Mutating a nanobody against a Campylobacter periplasmic protein

The starting design was a 124-residue nanobody modelled against a periplasmic protein from Campylobacter, with CDR3 lying across the target's strands and CDR1 and CDR2 beside a helix. All structures here, and all gains, losses and ties in binding, were computed rather than measured. Residues are numbered sequentially along each chain, not by an antibody scheme.

Target sequence: MKKFLAFIALSALLLAATQYFEPMQIKFDNRLYSLASSAKPVPNLFTQEYLLPGEKLDSFSYMLSLNTLKFDATPEQAVEQKINDLKELKAKGLKVAYKKGSLANEIYLDITIFSNLNGTPTAEHSIYRYTKQGGNLVLFTIQRRAYKKEGIQRFATNFTIESQDFSKKALATPFPQIISK

Starting nanobody: QVQLQESGGGLVQAGGSLRLSCAASGRTFGIFYMGWFRQAPGKEREFVAAVKTSTGNTYYADSVKGRFTISRDNAKNTVFLQMNSLKPEDTAVYYCAGGESLFDMLRGHHVDYWGKGTQVTVSS

Modelled complex:
Amino acid sequence: MKKFLAFIALSALLLAATQYFEPMQIKFDNRLYSLASSAKPVPNLFTQEYLLPGEKLDSFSYMLSLNTLKFDATPEQAVEQKINDLKELKAKGLKVAYKKGSLANEIYLDITIFSNLNGTPTAEHSIYRYTKQGGNLVLFTIQRRAYKKEGIQRFATNFTIESQDFSKKALATPFPQIISK
Amino acid sequence: QVQLQESGGGLVQAGGSLRLSCAASGRTFGIFYMGWFRQAPGKEREFVAAVKTSTGNTYYADSVKGRFTISRDNAKNTVFLQMNSLKPEDTAVYYCAGGESLFDMLRGHHVDYWGKGTQVTVSS
Repeated sequence: MKKFLAFIALSALLLAATQYFEPMQIKFDNRLYSLASSAKPVPNLFTQEYLLPGEKLDSFSYMLSLNTLKFDATPEQAVEQKINDLKELKAKGLKVAYKKGSLANEIYLDITIFSNLNGTPTAEHSIYRYTKQGGNLVLFTIQRRAYKKEGIQRFATNFTIESQDFSKKALATPFPQIISK
Repeated sequence: QVQLQESGGGLVQAGGSLRLSCAASGRTFGIFYMGWFRQAPGKEREFVAAVKTSTGNTYYADSVKGRFTISRDNAKNTVFLQMNSLKPEDTAVYYCAGGESLFDMLRGHHVDYWGKGTQVTVSS
């Protein structure tokens, strides 16, 4: 009994260091994404990333993230910061498209960007959804990527239909409720 | 092409200091954040520090706050990491990184550019 309780207590401390908040899984487009990373990269920022089975954080086709920021920043301020960053990229010649919209208690960005990740050409379509939960700014992202010339060509070939479907599904997904551990 | 080149690594005794440098060359217009990550043997790569190149705002991991200082020289596209009060647990390969977004930069897996790394070894 004491050994088991001590092990549980130690394991709870280790789990708290490796998982900062619920949920452990998120359902999107009838597929279950599981926690792949939980981090506190700087004070006041907690981030968790979720992947399908068999995918990796450095090479995923689809990824979800939940991010909490313990500042007085509003969704409006965060969206404007992101838009300014996107405008800077576009002004410097990168292919960037974005659209801002609203849901009941959210502001969202629908983003398509073509860039390089460590020298690898990459296309990304992302839905960024911003809200407040318990006084914290929360960002939910739903992302899909294509890598290398061949992947990007496939991404572009069906872009309009696939992007409209992806955006519709991403915006229809319930915003996860974060519960701190 | 963007190239990130680290320098300044080495062997140092606990309590000592090192200063790392990272110079960015090539077309750097997509690098709005520059910073440092580290990876110890058998561990995952972790965030250390970053700076927004346009504003100079800085960000630190809890484990290095107060001991490490990131700074920049935008005229030469260079960032520095001053590492003071070094501990054996700071032993790692330190990687320079650059990216277009703070969130993506801080999450590490969405970093647009990585350096090749420089070894820092802190002996007891």

Around the helix, the binder's F29 lay against target K92 and L94, its F32 covered E88, L89 and K92, its E100 touched L89, and its K52 paired with D85. Over the strands, binder F103 rested on target L45, N67 and L139, while binder R107 and H110 converged on target E49. The framework took part too, setting F47 against target P41 and V42 and pairing D62 with target K40.

The first mutation was F103->S in CDR3, and the predicted hold on the target was looser. Serine could hardly replace a ring that spanned target L45, N67 and L139, so lost hydrophobic packing was the likely cause, although the variant could not be placed reliably. The starting sequence remained the working design.

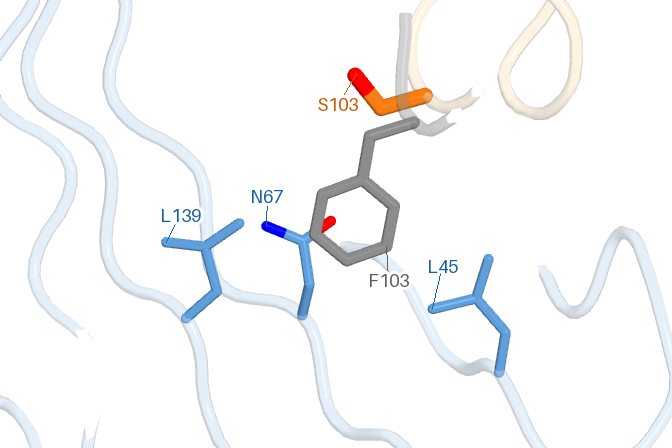
Binder F103->S, with the old side chain in gray, the new one in orange, and target L45, N67 and L139 in blue. The close-ups each come from a single predicted structure, whose polar contacts are dashed; some don't hold up in repeat predictions, and the text doesn't count them.

According to the prediction, R107->M in CDR3 made the binder worse at holding the target. The arginine had lain against target T47, formed a salt bridge with E49 and hydrogen-bonded to S65. No trustworthy pose emerged for methionine, but it lacks both the charge and the donors those polar contacts require.

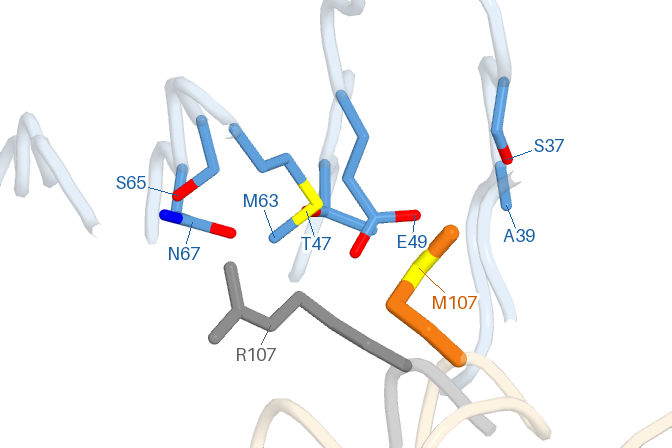
Binder R107->M beside target T47, E49, S65 and N67.

With H109->Y in place, predicted binding fell. This CDR3 histidine had leaned on L57 in a target loop. The larger tyrosine may have fitted poorly, but the modelled complex was too uncertain to show why it lost.

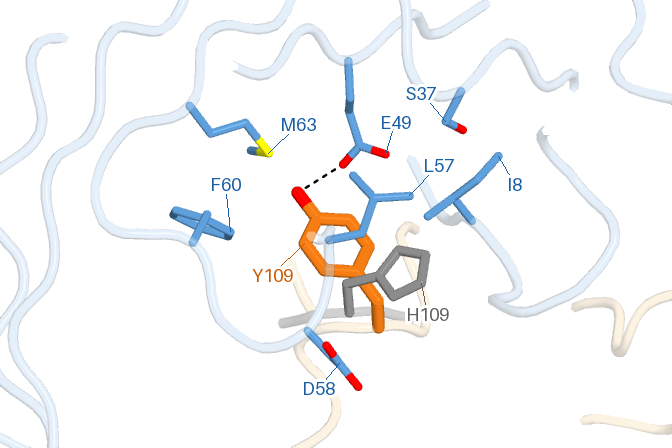
Binder H109->Y near target E49, L57 and F60.

With D112->T applied near the end of CDR3, computed binding was enhanced, and this became the working design. Both residues made the same main-chain hydrogen bond to target N118, so that bond did not explain the gain. Elsewhere, binder H109 acquired a hydrogen bond to target E49, and binder F29 lost touch with target K92. The benefit may have come indirectly, from a shift in the loop or the removal of a negative charge.

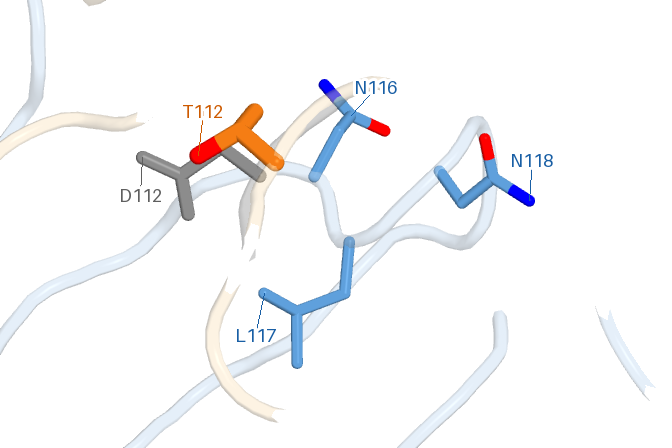
Binder D112->T alongside target N116, L117 and N118.

Relative to the working design, L102->F + H110->R in CDR3 was predicted to disfavor complex formation strongly. Binder L102 had no lasting contact, whereas H110 in the starting model hydrogen-bonded to target E49 and R145 and nestled against F60 and M63. An arginine there might be repelled by target R145, but with two mutations and no dependable pose, neither could be singled out.

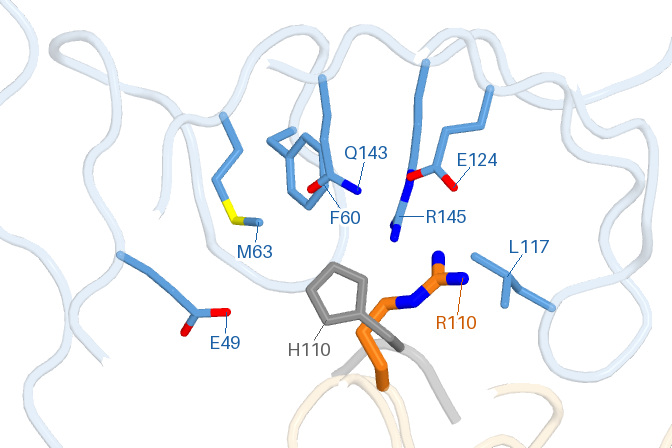
Binder H110->R among target E49, F60, M63 and R145.

R107->K was tried next, and modelled binding dropped. Lysine kept the salt bridge to target E49 and packed against that residue, so positive charge alone was apparently insufficient. Arginine's flat guanidinium reaches farther and can donate hydrogen bonds to several partners, which probably suited this polar stretch of sheet better.

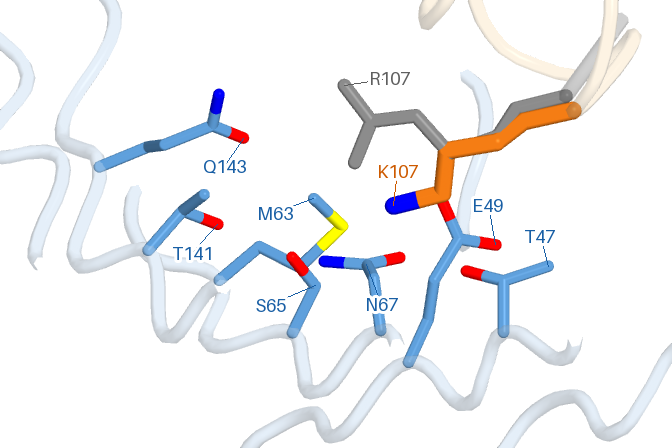
Binder R107->K with target T47, E49, S65 and N67.

The next mutation, F32->L in CDR1, made the predicted hold much tighter and joined T112 in the working design. Leucine retained the contacts with target E88, L89 and K92 and added D85. Its neighbor Y33 now packed against and hydrogen-bonded to target D85, and binder S54 bonded to target E88, although binder H110 lost its bond to target R145. The smaller side chain plausibly let CDR1 and CDR2 settle closer to the helix while keeping a hydrophobic cover on it.

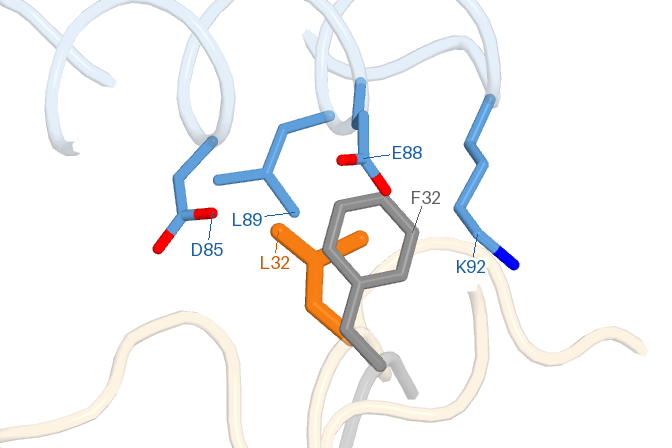
Binder F32->L against target D85, E88, L89 and K92.

By the prediction, Y113->N in CDR3 left the binder about as good at holding the target, and it was not kept. Tyrosine had only grazed target N116 and N118, and asparagine brushed N118 alone, so there seemed little to lose. Binder H110 regained its bond to target R145 without evident benefit.

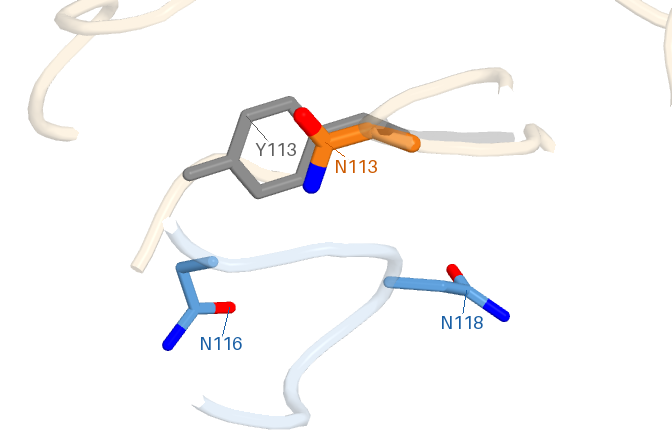
Binder Y113->N near target N116 and N118.

With L32->F + F103->L in place, computed binding fell. With phenylalanine back at 32, neither it nor binder Y33 packed against target D85. Leucine at 103 still reached target L45 and N67 but missed L139. Undoing the earlier gain at 32 could have accounted for the decline, leaving the effect of L103 unresolved.

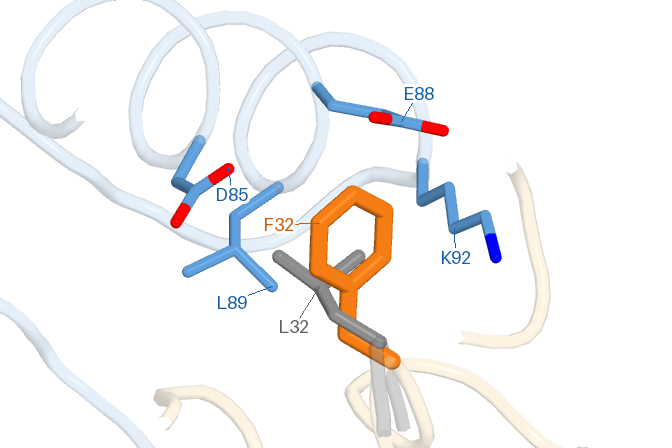
Binder L32->F facing target D85, E88, L89 and K92.

With L32->R + T112->H applied, expected binding was sharply reduced. Arginine formed a salt bridge with target E88 but gave up packing on D85 and K92. Binder Y33 also lost its hold on target D85, and binder K52 its bridge to E88. Histidine preserved the backbone bond to target N118, against which binder W114 now packed. The new ion pair looked like a poor trade, though the histidine may have shared the blame.

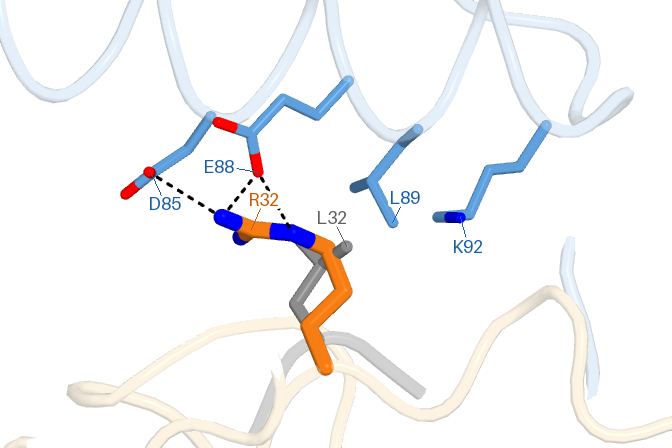
Binder L32->R beside target D85, E88, L89 and K92.

Compared with the working design, T28->Y in CDR1 seemed in the model to leave complex formation essentially unaffected, and it was set aside. Threonine had just skimmed target K92, and tyrosine found no stable partner, as might be expected at the rim of an interface.

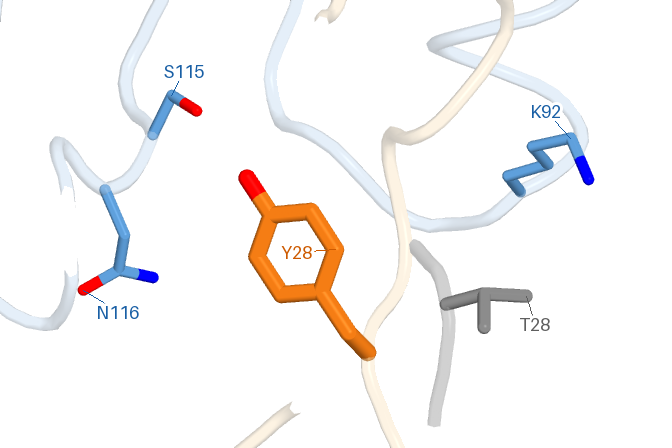
Binder T28->Y with target K92, S115 and N116.

When R107->T was tried, modelled binding dropped. The short threonine scarcely reached target T47 and E49, and both the E49 salt bridge and the S65 hydrogen bond disappeared. New packing of binder H110 against target R145 did not compensate. Together with methionine and lysine, this suggested that the site favored arginine's combination of reach, charge and hydrogen bonding.

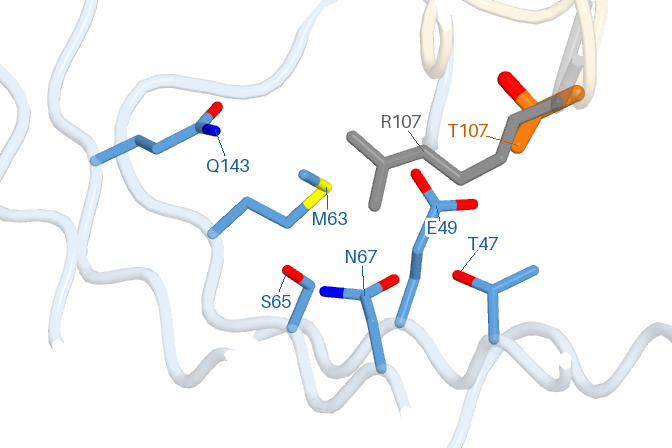
Binder R107->T over target T47, E49, S65 and N67.

The next variant carried F29->Y + F103->Y, and its predicted hold was neither clearly tighter nor looser, so the working design stood. In CDR1, Y29 added target K92 to the existing L94 contact. Binder Y103 hydrogen-bonded to target N67 and touched T47 but left L45 and L139. Meanwhile binder F47 lost target P41, and binder R107 its bond to S65. Gains and losses may have cancelled, or both mutations may have mattered little.

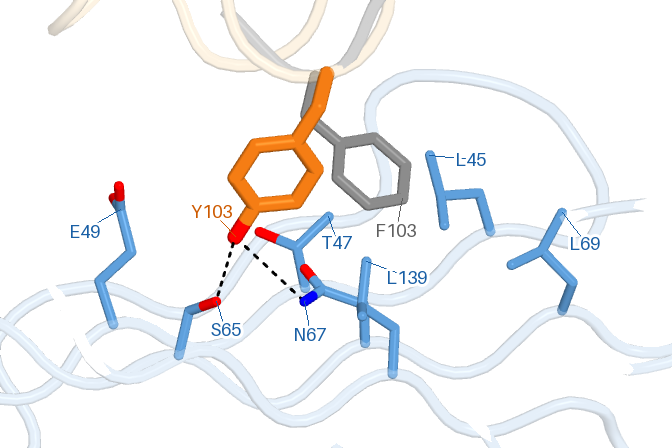
Binder F103->Y among target L45, T47, N67 and L139.

According to the model, L106->M in CDR3 made the binder no better or worse to speak of, and leucine was retained. Both side chains rested on target P41 and V42, suggesting that this nonpolar loop patch accepted either shape. The bond from binder H110 to target R145 reappeared, again without a clear gain.

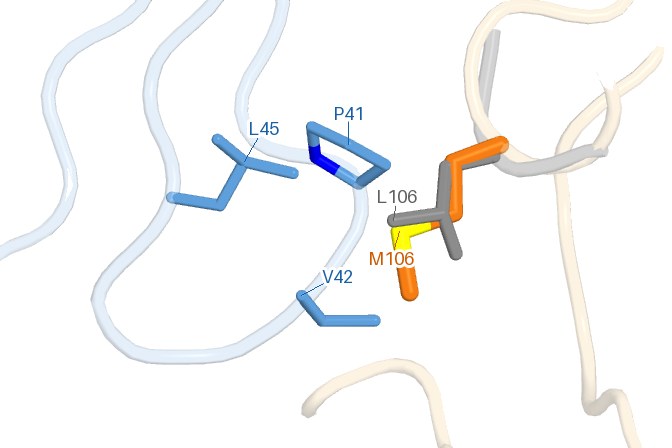
Binder L106->M next to target P41, V42 and L45.

With G30->I + E100->I in place, predicted binding rose, and both were kept. In CDR1, glycine had made only glancing contact with target L89 and L94, whereas isoleucine packed against K92 and L94. In CDR3, I100 gave up glutamate's hydrogen bond to target S115 but stayed on L89, giving that leucine a nonpolar partner. Binder R107 also gained hydrogen bonds to target T47 and N67, and binder H110 one to the backbone of target L57. Better hydrophobic coverage around the helix end was a reasonable explanation, but neither mutation was tested alone.

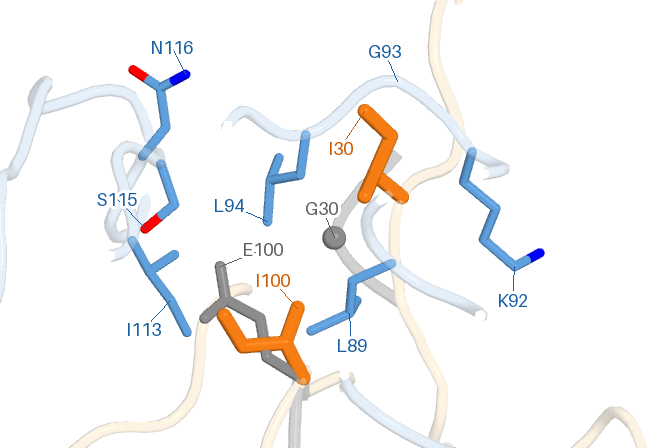
Binder G30->I + E100->I around target L89, K92, L94 and S115.

That variant was the best overall, carrying G30->I + F32->L + E100->I + D112->T. It was predicted to bind far better than the starting design, with a confidently modelled interface.

Final nanobody: QVQLQESGGGLVQAGGSLRLSCAASGRTFIILYMGWFRQAPGKEREFVAAVKTSTGNTYYADSVKGRFTISRDNAKNTVFLQMNSLKPEDTAVYYCAGGISLFDMLRGHHVTYWGKGTQVTVSS

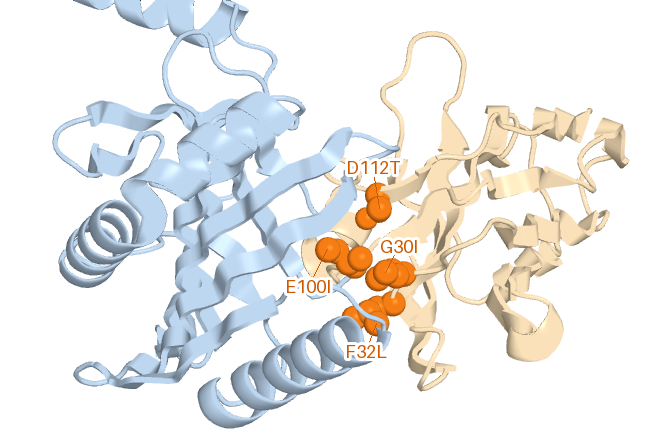
The whole final complex, with the target in pale blue, the binder in pale orange, and side chains that differ from the start as orange spheres.

Taken together, the predictions favored aliphatic side chains around target L89, K92 and L94: leucine at binder position 32, and isoleucines at 30 and 100 as a pair. Beside them, binder Y33, K52 and S54 supplied polar partners for target D85 and E88. On the strands, they favored arginine at 107 facing target E49, backed by histidines at 109 and 110, and a bulky residue such as phenylalanine at 103. Threonine was preferred to aspartate at 112, where the backbone met target N118, and either leucine or methionine served at 106. Binder positions 28 and 113 appeared peripheral. The predictions argued against serine at 103, tyrosine at 109, phenylalanine at 32 and every tested replacement of R107, even lysine. Arginine at 32 or 110 also looked risky, though each was seen only alongside another mutation.